# A nanobody against the helix and strand of an OmpA family protein

An exposed helix beside a β-strand poses a mixed chemical problem. On the OmpA family protein from Varunaivibrio sulfuroxidans, this surface interleaves leucines with arginines and small polar residues, so a binder must cover hydrocarbon without stranding the charged groups next to it. Here a nanobody is altered one swap at a time, and each candidate is compared with the incumbent, the best design so far. All structures and outcomes are computed, and none has been tested experimentally.

Target sequence: MQVLFPPEQTKIPDDALNALGTLAQRMKGNDALRLQLLAYAGGADLNASKARRLSLSRALSVRSHLIQSGVRSTRIDVRALGDKSSKGDPNRVDITIVER

Starting nanobody: EVQLVESGGGVVQPGGSLRLSCAASGSTFSLYGMAWYRQAPGKQRELVALIDTDGSTNSADSVKGRFTISRVNAKDTVYLQMNSLRPEDTALYYCYMFRLTRGGFTDYWGQGTLVTVSS

Modelled complex:
């Protein structure tokens, strides 16, 4: 699952909210699941340091929404990868479900 | 035991200013990133501003140029200077402390301080 962000923004787009809500309900129904959030940021005027800070802010925005939707914080892993995306939209958070 | 205590909220007219403070205890403050979140009635909690351990910051687009996050590690305190306040800034403001390590992610929330912007 991916959440796409407009350039330089950290607010979760409204069109992602239903999908995040559905994901949160799936997580509440199965305690063996964990989430991995991989956040990225890119743009012509973003250096690596700024890109990392923006990607961290995006990851924290998505994480806080999932917690508010009832996902335990210890079940959500975060990586802020900045401008290190080699594929896809550089302004995104990738969400992977991992079984433990 | 980690505690975060916010202060500085209140009622202010549009165009006014407030300075929020959050005092941390029970941790090695300098190892943590800090942030402010806000939640208006009927809305999602949103990230307002973030300050990392090296002092670098990021702010939400809606508050850029008006709000400034800062930290004083010697006082275990993070601040949010809010200028040119608007009615849409009315919310419960939460202090947030976090640390991302290879061993995992740790975070703590304050109880919040209320900011009301109205005439």
């Amino acid at each position: 699952m991916q959440v796409l962000f407009p350039p330089e923004q950290t607010k979760i787009p409204d069109d992602a909210l239903n999908a995040l809500g559905t994901l949160a309900q799936r997580m509440k129904g199965n305690d063996a699941l964990r989430l991995q959030l991989l956040a990225y940021a890119g743009g012509a005027d973003l250096n690596a340091s700024k890109a990392r800070r923006l990607s961290l802010s995006r990851a924290l925005s998505v994480r806080s929404h999932l917690i508010q939707s009832g996902v335990r914080s210890t079940r959500i892993d975060v990586r802020a990868l900045g401008d290190k995306s080699s594929k896809g939209d550089p302004n995104r958070v990738d969400i992977t479900i991992v079984e433990r | 035991e980690v505690q975060l205590v916010e202060s500085g909220g209140g009622v202010v007219q549009p165009g006014g200013s407030l300075r929020l403070s959050c005092a941390a205890s029970g941790s090695t403050f300098s190892l943590y990133g800090m942030a402010w979140y806000r939640q208006a009635p009927g809305k999602q909690r949103e990230l307002v501003a973030l300050i990392d351990t090296d002092g670098s910051t990021n702010s939400a687009d809606s508050v850029k140029g008006r709000f400034t996050i800062s930290r004083v590690n010697a006082k275990d305190t993070v601040y949010l200077q809010m200028n040119s306040l608007r009615p849409e800034d009315t919310a419960l403001y939460y202090c947030y402390m976090f640390r991302l390590t290879r061993g995992g992610f740790t975070d703590y929330w304050g109880q919040g301080t209320l900011v009301t912007v109205s005439s």

Residues are numbered sequentially along each chain, not by an antibody scheme. In the starting model, the binder's CDR2 lies against target R52, R53, L56 and S57, and its CDR3 against target L56, L60 and R63. Framework residues extend the contact along the helix to target H65 and Q68.

## CDR3 and the leucines of the helix

The first candidate carries G104R in CDR3, and predicted binding is weaker. The binder's G104 has no steady contact with the target, and with arginine there the complex cannot be modelled reliably. No particular contact accounts for the loss, and the swap is dropped.

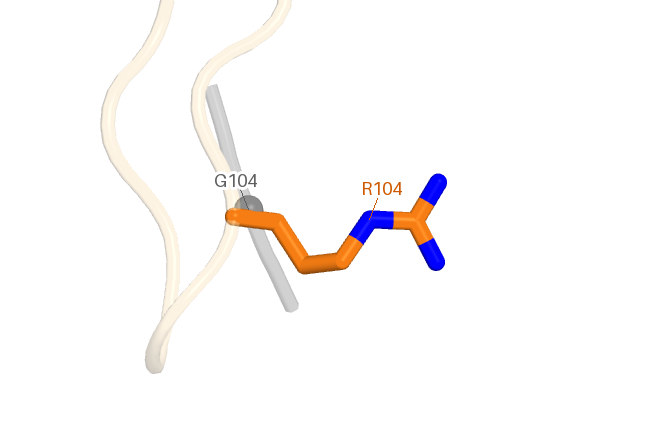
G104R, with no target residue near enough to draw; in all close-ups the old side chain is gray, the new one orange and target residues blue. Only one of the repeated predictions is pictured each time, with dashes for its possible hydrogen bonds; some don't hold up in repeat predictions, and the text doesn't count them.

L50H, in CDR2, leaves predicted affinity about where it was. The leucine rests on target L56, whereas histidine touches target R53, L56, S57 and L60 and hydrogen-bonds to S57 and the R53 backbone. Elsewhere, binder L47 and F105 gain packing, but binder Y96 loses its hydrogen bond to target R63. The gains and losses may cancel, and leucine stays.

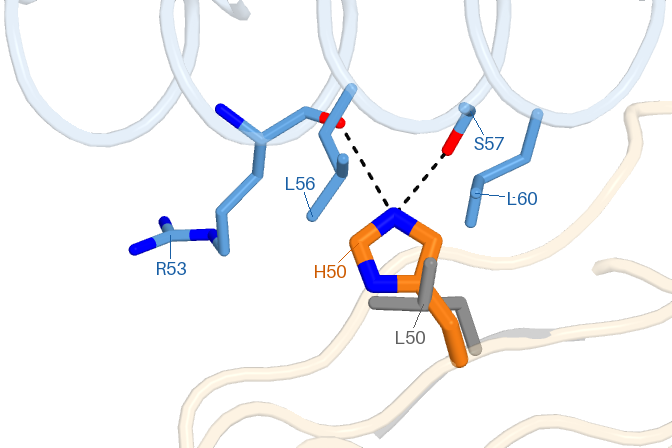
L50H beside target R53, L56, S57 and L60.

F105I is predicted to improve binding. The binder's phenylalanine lies against target L60 and R63; isoleucine keeps R63 but exchanges L60 for V78 on the strand, while binder L100 comes to touch target L56. A compact, branched side chain plausibly fits better between helix and strand. This candidate becomes the incumbent.

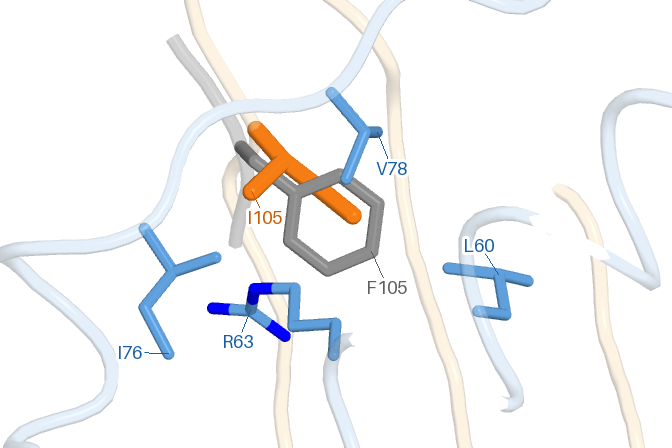
F105I among target L60, R63, I76 and V78.

With F98I, predicted affinity decreases sharply. The binder's F98 covers target L56 and L60, and the isoleucine variant finds no dependable placement on the target. Hydrophobicity alone seems insufficient here, perhaps because the shorter side chain cannot span both leucines. F98 is retained.

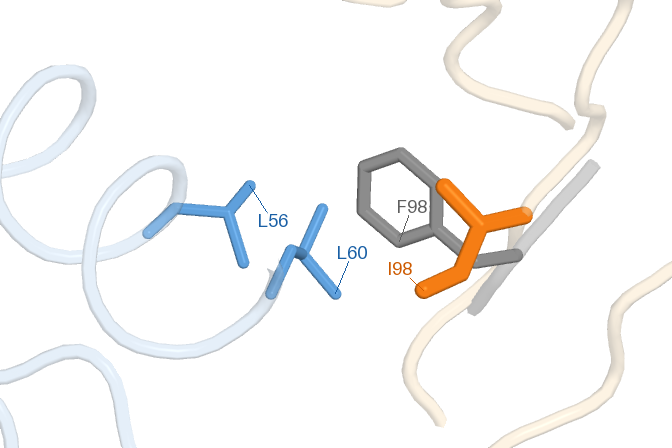
F98I next to target L56 and L60.

G104Y makes no appreciable difference to predicted binding. The binder's glycine now grazes target D77 and V78, and tyrosine only brushes target R34 and D77. Binder G103 gains a backbone hydrogen bond with target V78, while binder L100 loses target L56. The ring appears to be accommodated without finding much to do, and the incumbent stands.

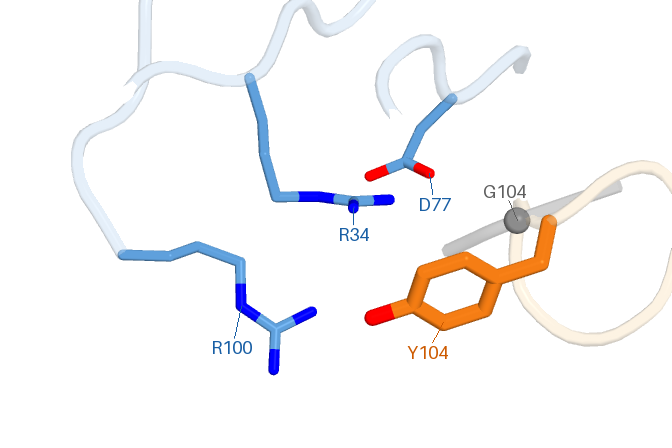
G104Y near target R34, D77 and R100.

## CDR2 and CDR3 along the helical face

N58W is expected to hurt binding. The binder's asparagine hydrogen-bonds to target S57, whereas tryptophan simply leans on S57 and on T10 in a neighbouring target loop. The added surface apparently fails to repay the loss of a well-placed polar interaction, so N58 remains.

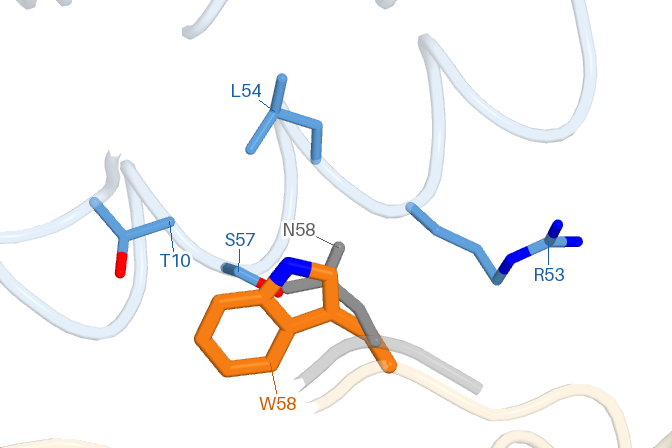
N58W with target T10, R53, L54 and S57.

After D107W, the modelled interface deteriorates severely. The binder's aspartate forms a salt bridge with target R63, and with tryptophan the binding mode becomes uncertain. Aromatic rings can stack on arginine, but this swap removes a countercharge and adds considerable bulk, either of which could be responsible. It is not kept.

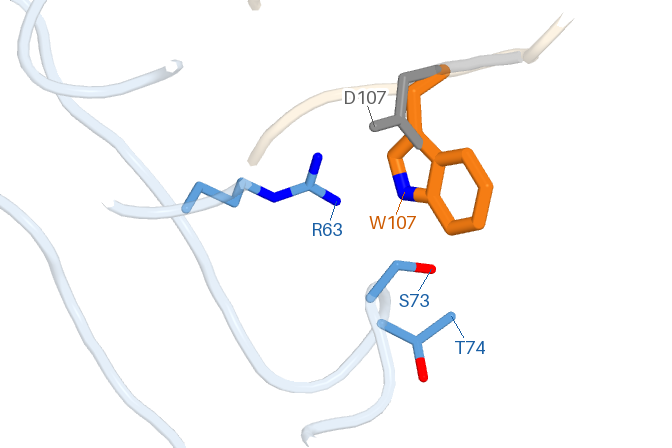
D107W, overlaid on the incumbent's pose, with target R63, S73 and T74.

F98W is predicted to impair binding greatly. Where the binder's phenylalanine sits on target L56 and L60, tryptophan yields no trustworthy arrangement of the complex. Since both a smaller aliphatic group and a larger ring fare badly, this patch probably selects for shape, and phenylalanine stays.

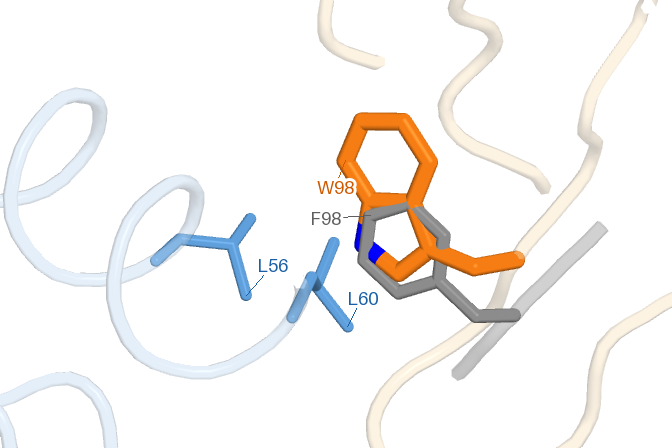
F98W next to target L56 and L60.

Predicted affinity decreases with N58R. The binder gives up the asparagine that bonds to target S57, and the model no longer settles on a clear orientation. A long cationic side chain may be a poor substitute for a short amide, particularly near target R53, although no modelled contact confirms this. The incumbent is unchanged.

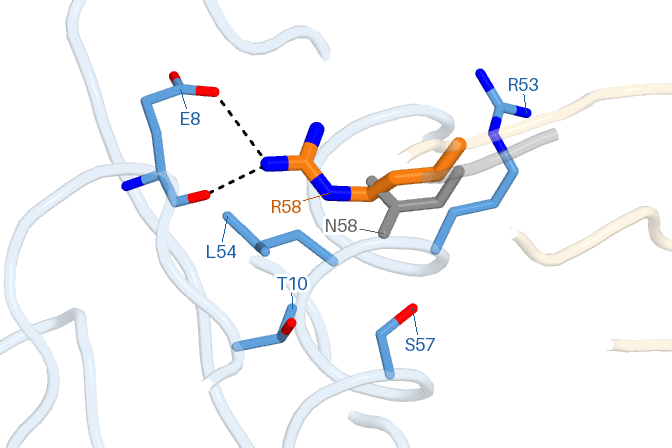
N58R with target E8, T10, R53, L54 and S57.

S56D is essentially neutral for predicted binding. The binder's serine touches and hydrogen-bonds to target R53, and aspartate converts that bond into a salt bridge. At the same time, binder D52 loses its salt bridge to target R52. Another acid in an already acidic loop may merely redistribute the pairing, and it is not adopted.

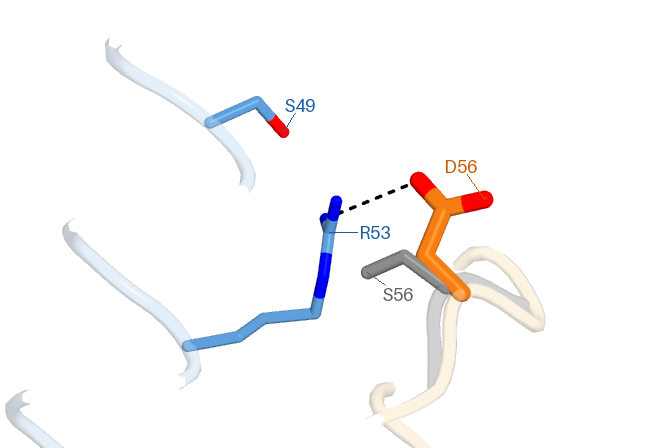
S56D beside target S49 and R53.

For D52S, predicted binding is weaker. The binder's D52 pairs with target R52 and R53 and lies against the latter, while serine hardly reaches R53. This suggests that the existing carboxylate is useful even though an extra one nearby adds nothing. D52 is preserved.

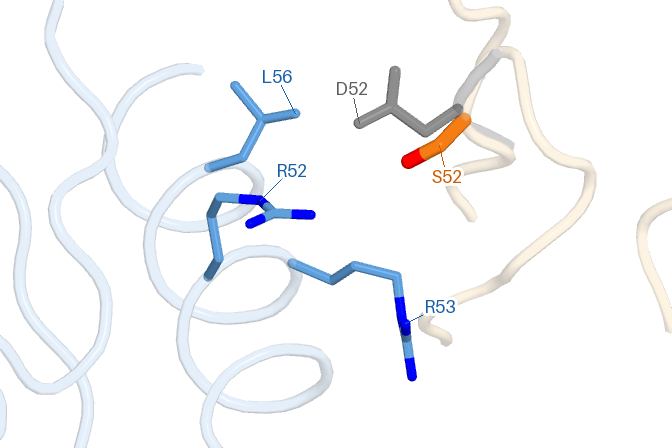
D52S with target R52, R53 and L56.

Y96R brings a large decrease in predicted affinity. The binder's tyrosine suits the mixed surface, laying its ring on target L60 and hydrogen-bonding to target R63. With arginine, no credible complex emerges. The likely reasons are the loss of that ring and the arrival of a positive charge beside R63, and the swap is rejected.

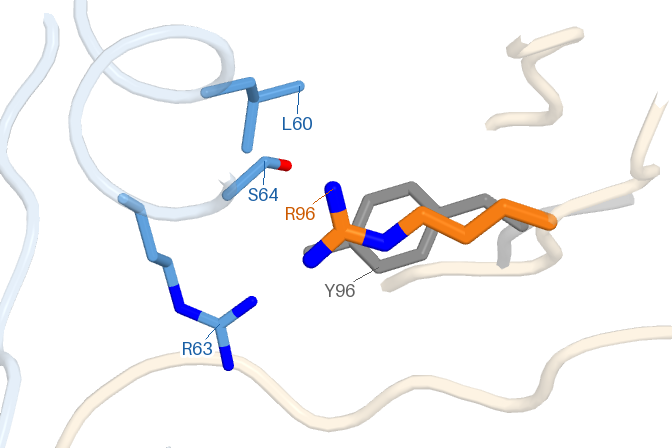
Y96R near target L60, R63 and S64.

D107Y is also predicted to impair binding severely. The binder again loses the acid that pairs with target R63, and its position on the target becomes unreliable. Tyrosine offers a hydroxyl, but that seems unable to replace a compact carboxylate. Aspartate remains.

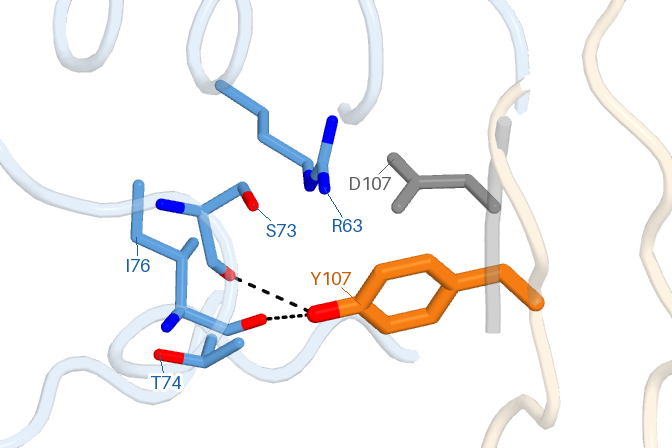
D107Y with target R63, S73, T74 and I76.

## The strand edge and the helix's polar residues

G104R is now made in the incumbent carrying I105, and predicted affinity increases. In place of glycine's faint contacts, the binder's arginine forms a salt bridge with target D77, despite approaching the like charge of target R34. Binder G103 gains a backbone hydrogen bond with target V78, binder N58 meets target L54, and binder K64 bonds to the backbone of target E8. Binder Y37 and Y96 lose their contacts with target L60, as does binder L100 with target L56.

The G103 bond also appeared with tyrosine at 104, without benefit, which points to the salt bridge as the more likely source of the gain. This candidate differs from the first only by F105I, so the value of R104 depends on its neighbour; isoleucine may hold the loop where arginine can reach D77. The design with both swaps becomes the incumbent.

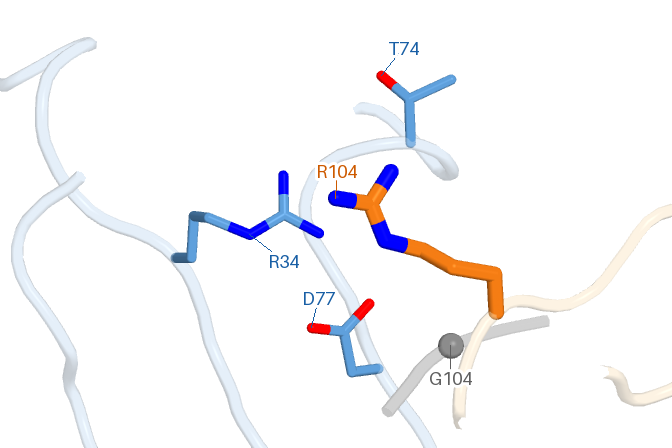
G104R with target R34, T74 and D77.

With S56G, the modelled interface improves greatly. The binder loses serine's hydrogen bond and packing with target R53, which glycine scarcely touches, but the backbone of binder T57 now hydrogen-bonds to that arginine. Removing the side chain may give R53 access to the main chain, or let the turn adopt a shape that neither serine nor aspartate favors. The contacts alone do not explain the size of the gain. G56 joins I105 and R104 in the new incumbent.

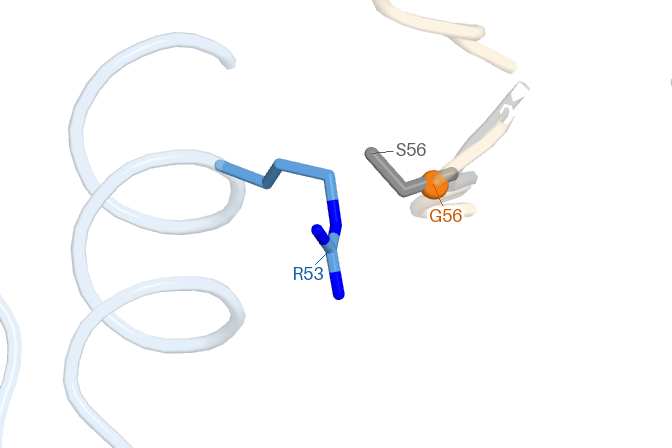
S56G beside target R53.

D107N is expected to hurt binding. The binder's asparagine still hydrogen-bonds to target R63, but the salt bridge is gone. Because the two side chains are almost the same size, this comparison implicates the charge itself, and the heavier losses with aromatic residues may reflect an added cost of bulk. D107 stays.

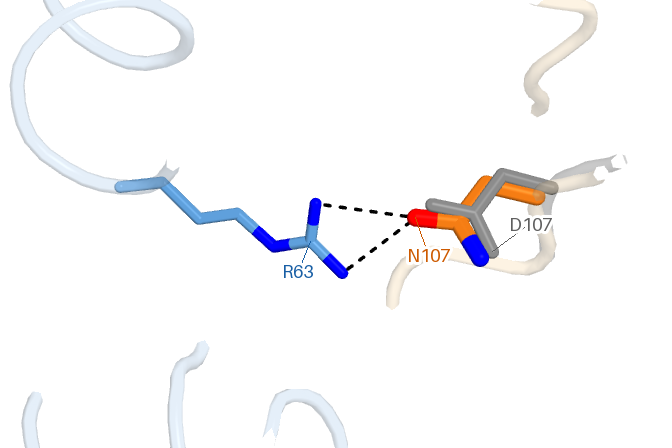
D107N beside target R63.

The modelled interface deteriorates with T57L. The binder's backbone bond to target R53 survives, and binder K64 gains a salt bridge with target E8 while binder D61 loses contact with target Q9. These changes offer no clear explanation, though β-branched threonine may support the local backbone better than leucine. Threonine is kept.

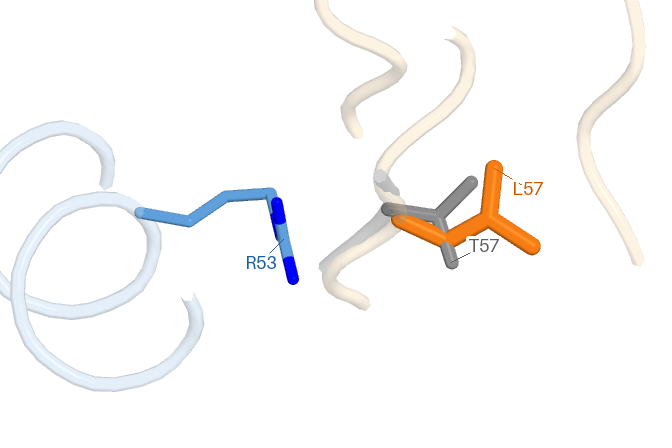
T57L beside target R53.

I105Y makes predicted binding much weaker. The binder's isoleucine contacts target R63 and V78, whereas tyrosine returns to the L60 and R63 contacts that phenylalanine made. Binder Y37 regains its hydrogen bond to the backbone of target L60, to no net advantage. Both aromatic residues thus do worse than isoleucine, supporting the inference that this position is best used to engage the strand. I105 is retained.

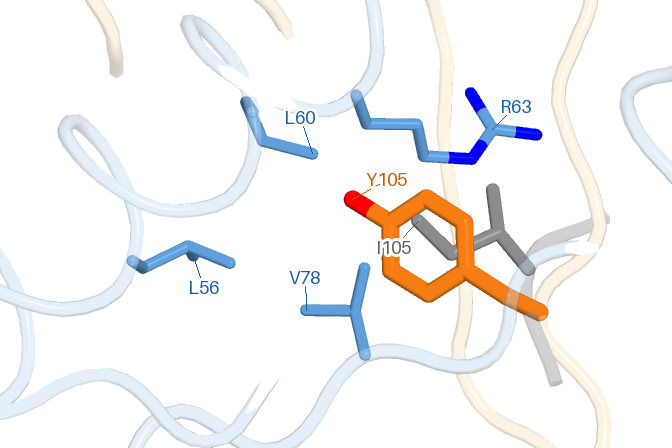
I105Y among target L56, L60, R63 and V78.

N58Y is predicted to impair binding. The binder's asparagine touches target L54 and bonds to S57; tyrosine spreads over target T10, R53, L54 and S57, but bonds to T10 instead. Binder L50 shifts from target L56 to R53, binder K64 pairs with target E8, and binder I105 reaches target L60. Meanwhile, binder R45 loses its backbone bond to target Q68, and binder D61 leaves target Q9. The ring seems to displace the binder as it widens its own contact, and the swap is discarded.

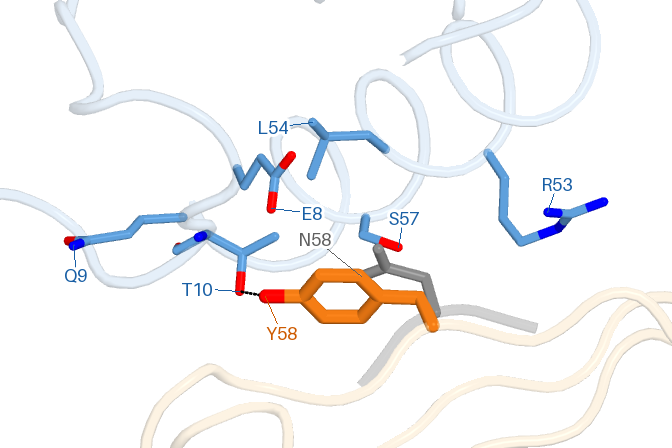
N58Y with target E8, Q9, T10, R53, L54 and S57.

## The interface as a whole

The best design combines S56G, G104R and F105I. Its predicted binding is far stronger than that of the starting nanobody, and its interface is modelled with confidence.

Final nanobody: EVQLVESGGGVVQPGGSLRLSCAASGSTFSLYGMAWYRQAPGKQRELVALIDTDGGTNSADSVKGRFTISRVNAKDTVYLQMNSLRPEDTALYYCYMFRLTRGRITDYWGQGTLVTVSS

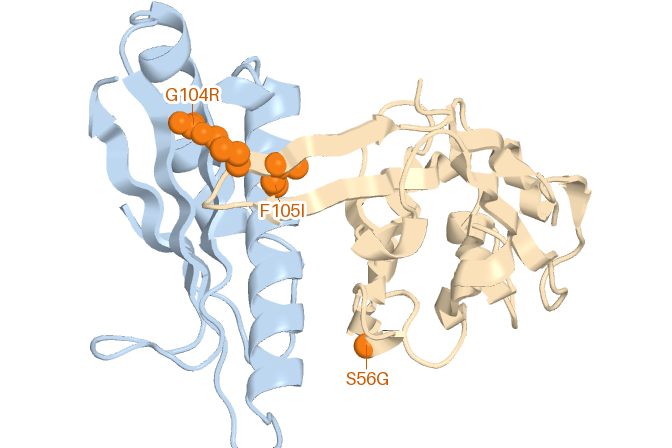
The final complex, with the target pale blue, the binder pale orange and side chains that differ from the start as orange spheres.

The predictions favor a closely fitted hydrophobic centre flanked by paired charges. Target L56 and L60 are best covered by phenylalanine at binder position 98, in preference to isoleucine or tryptophan. Target R63 is best served by aspartate at binder 107 and tyrosine at binder 96. Along the strand, the models prefer a branched aliphatic residue at binder 105 against target V78 and, with that isoleucine present, arginine at binder 104 to pair with target D77.

Around target R53, the favored binder residues are an acid at 52, glycine at 56 and threonine at 57, whose backbone bonds to the arginine. A short amide at binder 58 suits target S57. Framework contacts with target E8, Q9, H65 and Q68 complete the modelled interface, although no swap tests them directly.

The predictions argue against removing the binder's acids at 52 and 107, placing arginine at 58 or 96, and introducing aromatic rings at 58, 105 or 107. On this surface, shape and well-placed polar partners appear to matter more than the breadth of contact.